# Designing a minibinder against an Lrp/AsnC family regulator

The target is an Lrp/AsnC family transcriptional regulator from Yoonia maritima.

Target sequence: MLDDVDRRILRLLQADPAQPVPELASATGMTAARVTRRLDRLRADGVLMPSQAVIDWRALGFTVEVSLRVTLDKTVPRAFDDFLSAARQVRAVIEIQTFLGRVDVRLSLIARDLPDYQRIYREEILTLPHIADIEALMTVARLKYDESLPL

Starting minibinder: SRRSRRRREITVYLVMRWNLKTGAPSMSLLVEDDGDDPDEELIAEALREARRTVAENLPILLGMFN

The two are predicted to dock like this:
Amino acid sequence: MLDDVDRRILRLLQADPAQPVPELASATGMTAARVTRRLDRLRADGVLMPSQAVIDWRALGFTVEVSLRVTLDKTVPRAFDDFLSAARQVRAVIEIQTFLGRVDVRLSLIARDLPDYQRIYREEILTLPHIADIEALMTVARLKYDESLPL
Amino acid sequence: SRRSRRRREITVYLVMRWNLKTGAPSMSLLVEDDGDDPDEELIAEALREARRTVAENLPILLGMFN
Repeated sequence: MLDDVDRRILRLLQADPAQPVPELASATGMTAARVTRRLDRLRADGVLMPSQAVIDWRALGFTVEVSLRVTLDKTVPRAFDDFLSAARQVRAVIEIQTFLGRVDVRLSLIARDLPDYQRIYREEILTLPHIADIEALMTVARLKYDESLPL
Repeated sequence: SRRSRRRREITVYLVMRWNLKTGAPSMSLLVEDDGDDPDEELIAEALREARRTVAENLPILLGMFN
């Protein structure tokens, strides 16, 4: 199904995902229109996944990051549906993941500062339906090192 | 480049849990280190920074258990 040209385009994108169509065209010896058509087909076939921007929330003034591990009261028939529907309304929640295990849902939260998080937690999180248990993992230090730095 | 894939990040989380049955609060630190080798000095530096952040904000953090 994939031909040699498709595979070459994919290898080029693997090496540099931001590579523009004109550079792909030059590298493959094809017109930009032909490269674009192949990329569109690769996306339509699900071979090439959509790209997304990664947002640095700290640069936007959000200094608090919390991961909430939630266990729901599964004796309630619609606990997951009710919880997820309500959780999607909480603006501070930037990601929701569901699991098969002791933890049912993980919520990724951002807040401007700790007083803001305290308000969000009390007013917007603890009010969510069907919580049986909750555990908060708040980032309190993050140290980055570049192991390639000259010494 | 393999240089950009060798960045090391040490993250320390404050784990806050309220036991709904007993009412007992708990706080502990959890270290995540994506480095290949243990580095006790780097982990100790990260823990010192984490403890400073917790200490500076302790009244607010304790208030979250109410």

All structures and outcomes here are computed, and no experiment has tested them.

## L42F+E45F+E49D

What happens when the binder's helix takes two phenylalanines and a shorter acid? The set is predicted to be harmful relative to the parent, the best design so far, which therefore stays. Phe42 adds a contact with target Leu143, but Phe45 cannot make the glutamate's hydrogen bond to target Tyr145, and Asp49 only grazes target Ala141 and Leu143. Binder Thr53 also loses its hydrogen bond to the backbone of target Val140. These losses may outweigh the added packing.

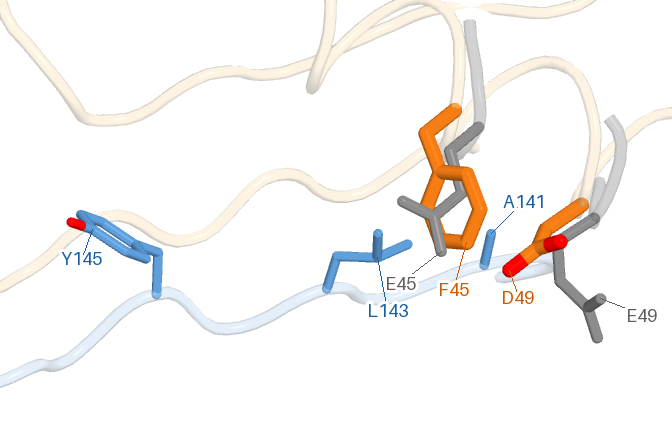
E49D and E45F beside target Ala141, Leu143 and Tyr145, with old side chains gray, new ones orange and target residues blue. Here and below, any dashes link polar atoms that lie close in one sampled model; the text goes by what most predictions agree on, which may be fewer bonds.

## L14Y+L20T+E49S+L61V

How does a larger strand residue fare alongside three smaller side chains? This mutant is predicted to be very harmful and is dropped. Tyr14 keeps the leucine's contacts with target Met138 and Val140, while Thr20 lies at the fringe. In the helix, Ser49 gives up packing against target Ala141 and Leu143, and Val61 against Leu114 and Met138. Thinner cover over this hydrophobic surface is a plausible cause.

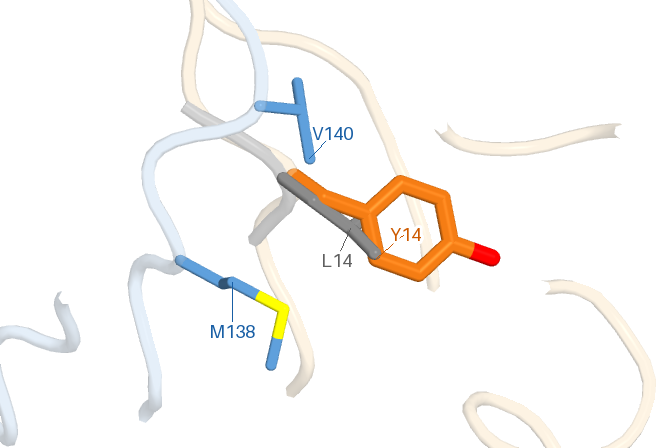
L14Y near target Met138 and Val140, with the old binder laid onto the new pose.

## M16Q+E45Q+E49D

What do two glutamines and an aspartate do? Together they are predicted to be harmless, and the parent is kept. Gln16 retains the backbone hydrogen bond to target Ala136 but loses methionine's packing there and on Met138. Gln45 drops the bond to target Tyr145, and Asp49 makes little contact. New contacts may compensate: binder Trp18 pairs its backbone with target Ile134, and binder Leu20 settles against target Ile131.

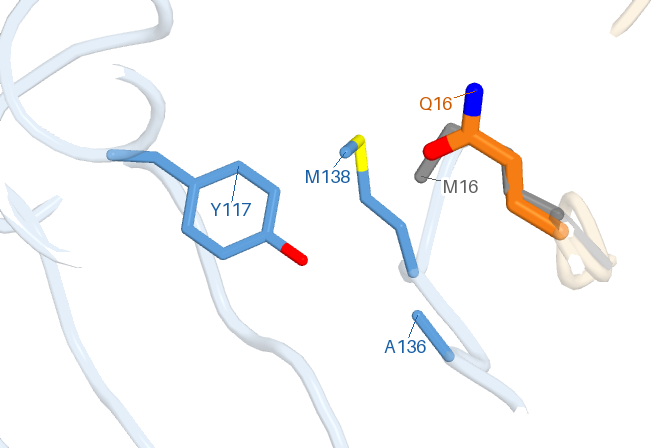
M16Q with target Tyr117, Ala136 and Met138.

## K21E

Does reversing a charge in a binder loop matter? The substitution is predicted to be helpful, and this mutant becomes the parent. Neither Lys21 nor Glu21 touches the target consistently. The only new encounters bring like charges together, binder Arg7 near target Lys144 and binder Arg17 near target Arg102, so the contacts do not explain the gain.

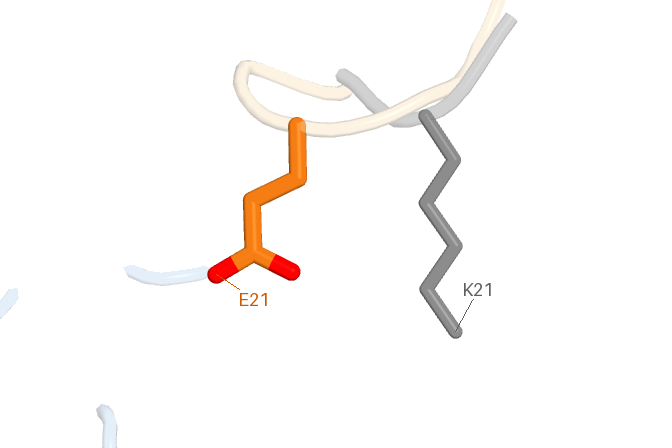
K21E, with no target residue close enough to be drawn.

## A46V

What comes of enlarging an alanine in the helix? The prediction is that it is harmful, so Ala46 stays. The alanine rests on target Leu143, whereas the valine meets Ala141 and Arg142 instead. Binder Glu45 also loses its hold on Leu143, though binder Leu42 gains one. In these surroundings, the branched side chain may shift how the helix sits.

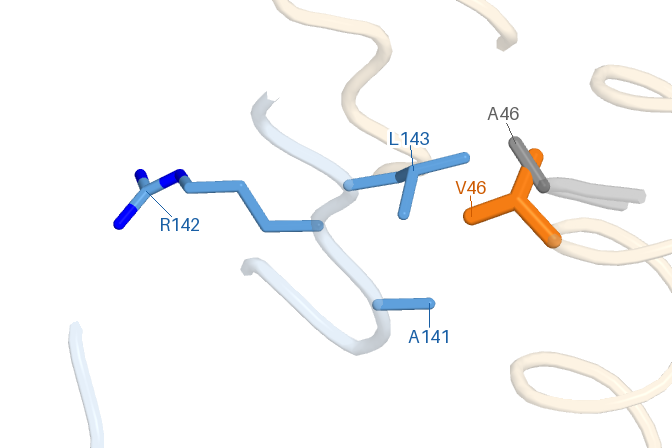
A46V with target Ala141, Arg142 and Leu143.

## G63P

What does proline do near the end of the helix? It is predicted to be harmful and is not kept. The backbone hydrogen bond at this position moves from target Gln118 to Arg122, and binder Arg6 loses a salt bridge with target Glu147. Proline has a rigid ring and no amide hydrogen, so it may distort the helix's last turn.

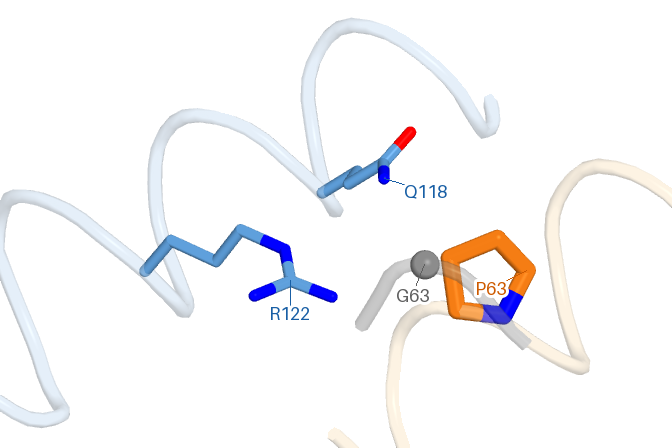
G63P with target Gln118 and Arg122.

## R3Y

How does an aromatic ring fare near the binder's N terminus? The change is predicted to be harmless, leaving the parent in place. Arg3 only brushes target Leu151, while Tyr3 lies against Ser148 and Pro150. Binder Glu49 meanwhile loses contact with target Ala141. Packing between two chain ends, both probably mobile, seems to count for little.

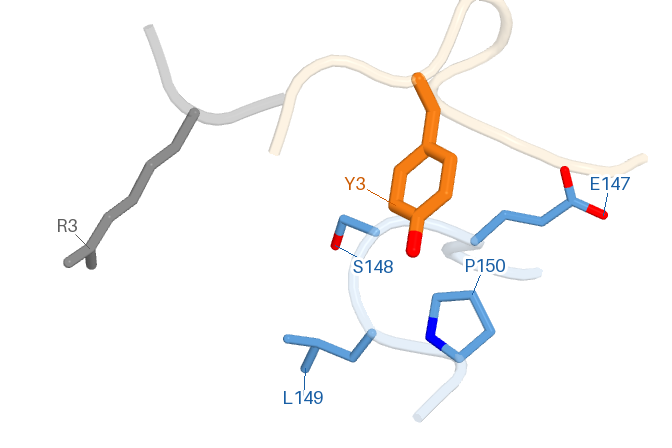
R3Y near target Glu147, Ser148, Leu149 and Pro150, with the old binder laid onto the new pose.

## W18Q+E49Q+A50G+T53V

What follows from replacing a strand tryptophan and three helix residues? The combination is predicted to be helpful, and all four substitutions are carried forward. Gln18 hydrogen-bonds to target Tyr121, which the tryptophan packed against, and keeps the backbone pairing with Ile134. Val53 gives up threonine's hydrogen bond but still covers target Val140 and reaches Trp57. Gln49 and Gly50 make less contact than their predecessors. An amide suits a tyrosine hydroxyl and valine suits a nonpolar patch, but neither can be credited alone.

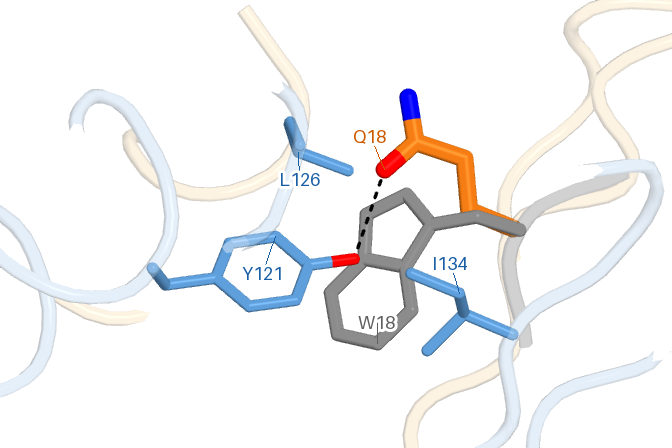
W18Q near target Tyr121, Leu126 and Ile134, with the old binder laid onto the new pose.

## I10Q+T11W+L20Y

What about a polar strand residue together with two large aromatics? Predicted to be very harmful, this set is discarded. Gln10 keeps the backbone bond to target Leu143, and Trp11 gains packing on target Thr139 and Arg142. However, neighboring binder Glu9 loses its packing on Arg142 and its salt bridge with target Lys144. Tyr20 leaves target Ile131 for Ala132 and Asp133. The rings may be displacing useful contacts.

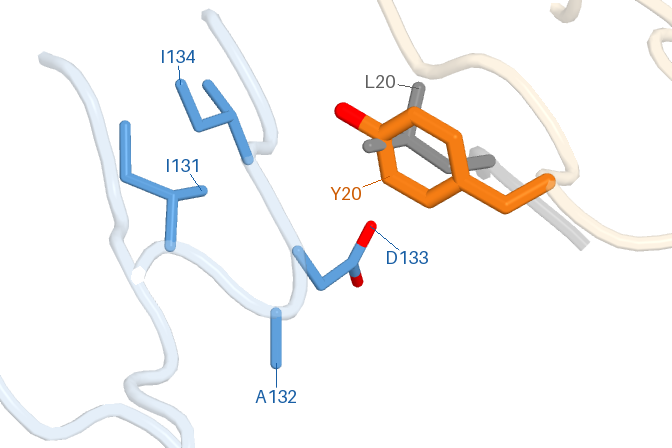
L20Y with target Ile131, Ala132, Asp133 and Ile134.

## L14V+Q18W+I60M+N66Y

How does tryptophan at position 18 fare with three other changes? The mutant is predicted to be strongly harmful, and the parent stands. Trp18 loses both of glutamine's hydrogen bonds, to target Tyr121 and Ile134, and Met60 loses contact with target Gln118. Val14 adds packing on target Met138 and Val140, and Tyr66 makes a backbone bond to Arg122. Looser strand pairing may be responsible, although tryptophan did pair with Ile134 in an earlier parent.

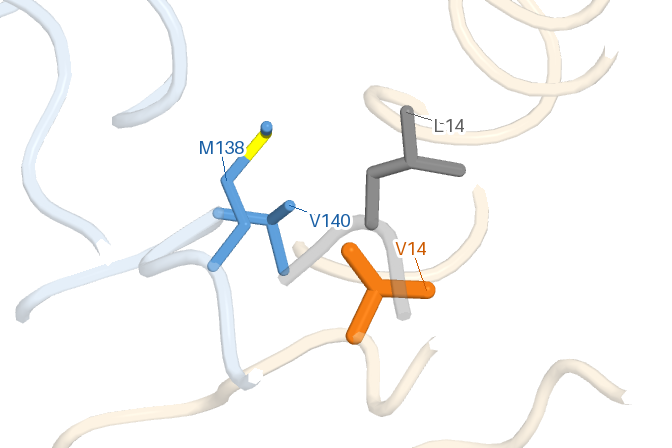
L14V with target Met138 and Val140.

## A46V

What does valine at position 46 do in the current parent? This time it is predicted to be harmless, and it is not adopted. Val46 keeps alanine's contact with target Leu143 and adds Ala141, while binder Arg5 loses its salt bridge with target Asp146. Staying on Leu143 may be why the earlier penalty is absent. A substitution's effect can depend on its neighbors.

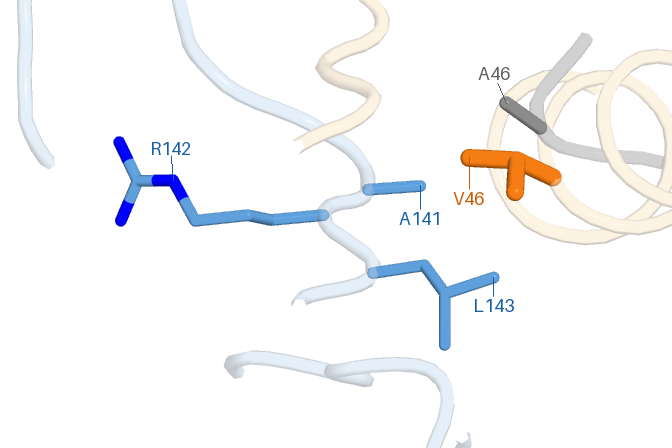
A46V with target Ala141, Arg142 and Leu143.

## M64T

What if a long methionine near the helix end becomes a small, polar residue? The swap is predicted to be harmless, so the parent is unchanged. Met64 lies against target Tyr117, Gln118 and Tyr121. Thr64 keeps the Tyr121 contact and hydrogen-bonds to Gln118, which may offset the lost packing. Binder Gln18 also loses its backbone bond to target Ile134, without an evident net cost.

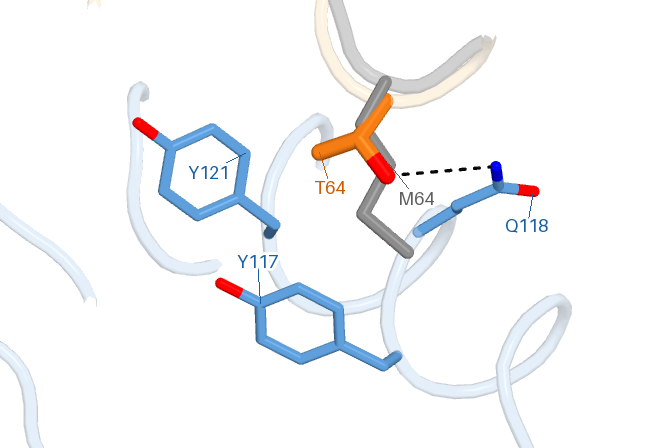
M64T near target Tyr117, Gln118 and Tyr121, with the old binder laid onto the new pose.

## P25V+A46V+M64T

What happens when those two substitutions join a third in the binder's second strand? The trio is predicted to be helpful and becomes the parent. Val46 covers target Ala141 and Leu143, and Thr64 packs only against Tyr117. Like the proline, Val25 has no lasting target contact. Along the first strand, binder Ile10 gains target Tyr145, and binder Arg17 and Asn19 make new contacts with target Asp133. Valine suits a strand better than proline and may steady the binder's sheet, but P25V is not tested alone.

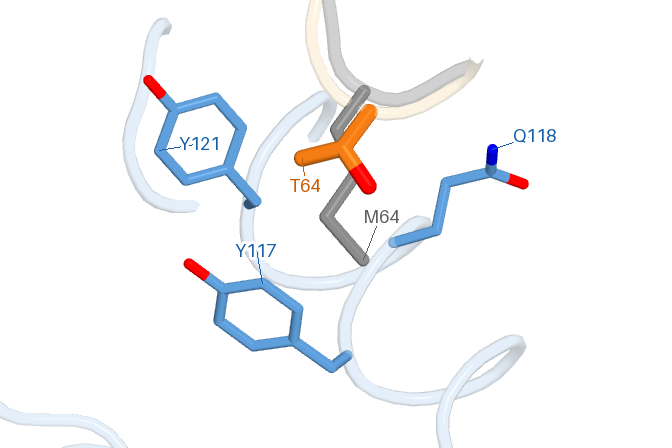
M64T near target Tyr117, Gln118 and Tyr121, with the old binder laid onto the new pose.

## R3Q

Does removing a positive charge at position 3 matter? It is predicted to be harmless, and the parent is retained. Neither arginine nor glutamine holds a contact with the target, consistent with a position outside the interface.

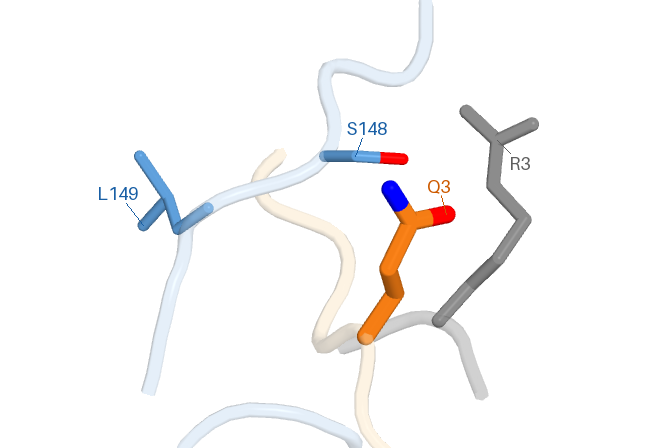
R3Q with target Ser148 and Leu149.

## R3T+R6H+Q18Y

What comes of changing two arginines along with Gln18? The prediction is strongly harmful, and none of these is kept. Thr3 stays clear of the target. His6 loses arginine's backbone pairing with target Glu147 and its packing on Leu149. Tyr18 loses the bonds to target Tyr121 and Ile134, and binder Asn19 lets go of target Asp133. The paired strand appears to fray at both ends.

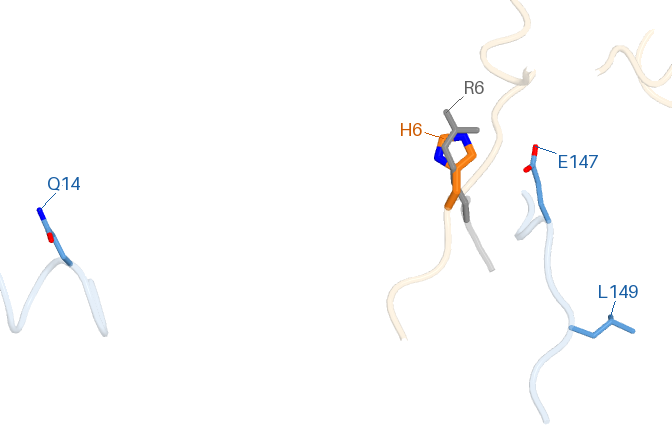
R6H with target Gln14, Glu147 and Leu149.

## R3K

And lysine at position 3? This too is predicted to be harmless, and Arg3 stays. Lys3 just skims target Ser148, where arginine has no stable contact. With tyrosine and glutamine also neutral, the position seems tolerant.

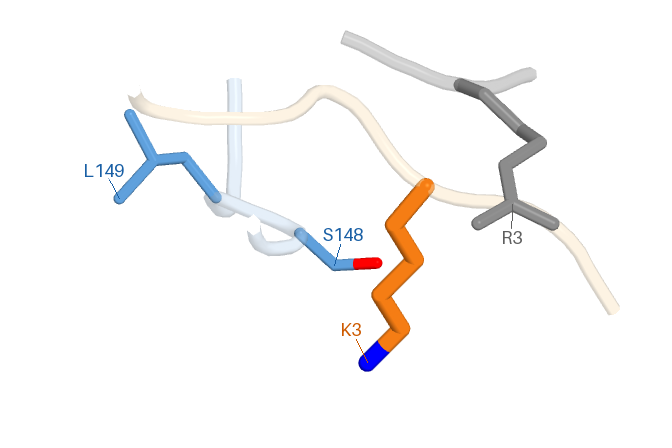
R3K with target Ser148 and Leu149.

## E9W+L14V+N19I+T64Q

How do three hydrophobic substitutions in the strand fare with a glutamine in the helix? They are predicted to be very harmful and are set aside. Trp9 spreads over target Arg142, Leu143 and Lys144 but cannot make glutamate's salt bridge to Arg142. Ile19 loses the hydrogen bond to target Asp133. Val14 adds packing on target Met138 and Val140, and Gln64 bonds to Tyr117. The added contacts probably cannot replace polar partners for the target's charged residues.

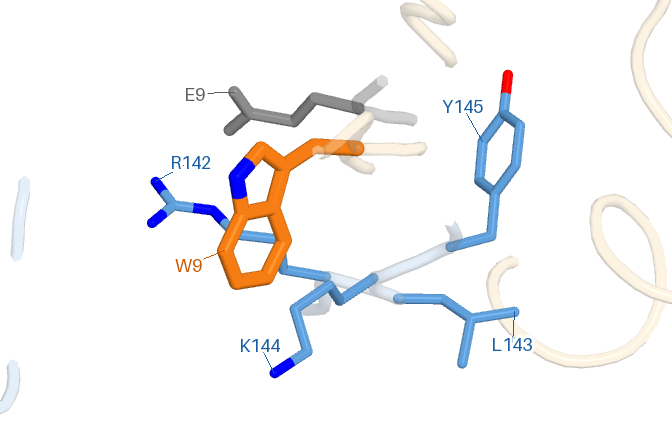
E9W with target Arg142, Leu143, Lys144 and Tyr145.

## R5N+Y13F+E21K+T64L

What results from four changes scattered along the binder? Overall they are predicted to be harmless, and the parent carries on. Asn5 is as peripheral as the arginine. Phe13 keeps tyrosine's packing on target Leu137 and Met138 and adds Thr139, suggesting the hydroxyl is dispensable. Leu64 reaches target Tyr117, Gln118 and Tyr121. Lys21 stays against target Ala132 and forms a salt bridge with Asp73, so the earlier advantage of Glu21 may depend on context or be masked here.

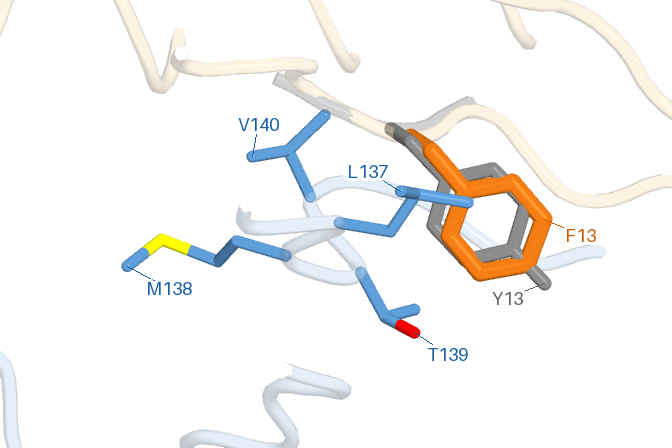
Y13F with target Leu137, Met138, Thr139 and Val140.

## E9R+I10Q+R17K+L20M

What about a charge reversal and three other changes along the strand and its loop? This mutant is predicted to be very harmful and is not taken up. Arg9 puts a positive charge beside target Arg142, where glutamate made a salt bridge. Gln10 shifts its packing from target Tyr145 to Leu143, and Lys17 moves its salt bridge from target Asp133 to Glu135. Met20 keeps leucine's contacts. Repulsion at position 9 is a likely contributor, though it is not isolated.

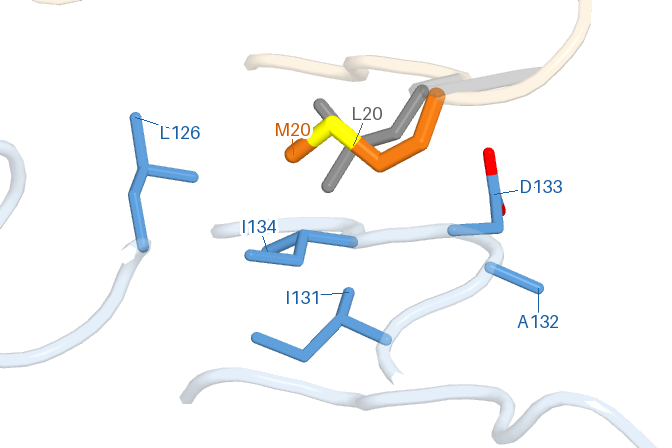
L20M with target Leu126, Ile131, Ala132, Asp133 and Ile134.

## The final design

The best design carries W18Q+K21E+P25V+A46V+E49Q+A50G+T53V+M64T. It is predicted to be far better than the starting design, and its interface is modelled with confidence.

Final minibinder: SRRSRRRREITVYLVMRQNLETGAVSMSLLVEDDGDDPDEELIAEVLRQGRRVVAENLPILLGTFN

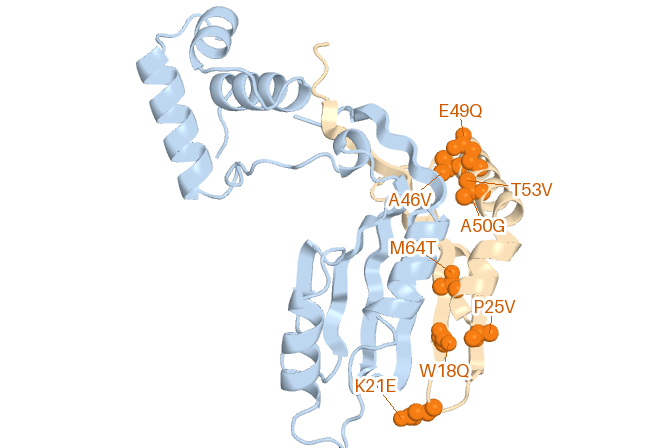
The whole final complex, with the target pale blue, the binder pale orange and side chains that differ from the start as orange spheres.

## What this target wants from a binder

The predictions favor a long strand, binder Arg6 to Leu20, that pairs its backbone with the target from Glu147 back to Ala132. Its polar side chains complement the target: binder Arg8 meets Glu147, Glu9 meets Arg142, Arg17 and Asn19 meet Asp133, and Gln18 meets Tyr121. Nonpolar packing comes from binder Ile10 on target Tyr145, Val12 on Val140 and Ala141, an aromatic at position 13 on Leu137, and Leu20 on Leu126 and Ile131.

Beside the strand, they favor a helix with aliphatic side chains: binder Leu42 and Val46 on target Leu143, Val53 on Val140, and Ile60 and Leu61 on Leu114. Val46 suits only some backgrounds. Binder position 3 is tolerant, and position 64 accepts methionine, threonine or leucine.

The predictions disfavor proline at binder position 63. They also disfavor mutants that remove the acid at position 9, put an aromatic in place of Gln18, or replace Arg6, Ile10, Leu14 or Leu20, although these changes all come in combinations. Extra packing is generally favored less than keeping the strand paired and the target's charges matched.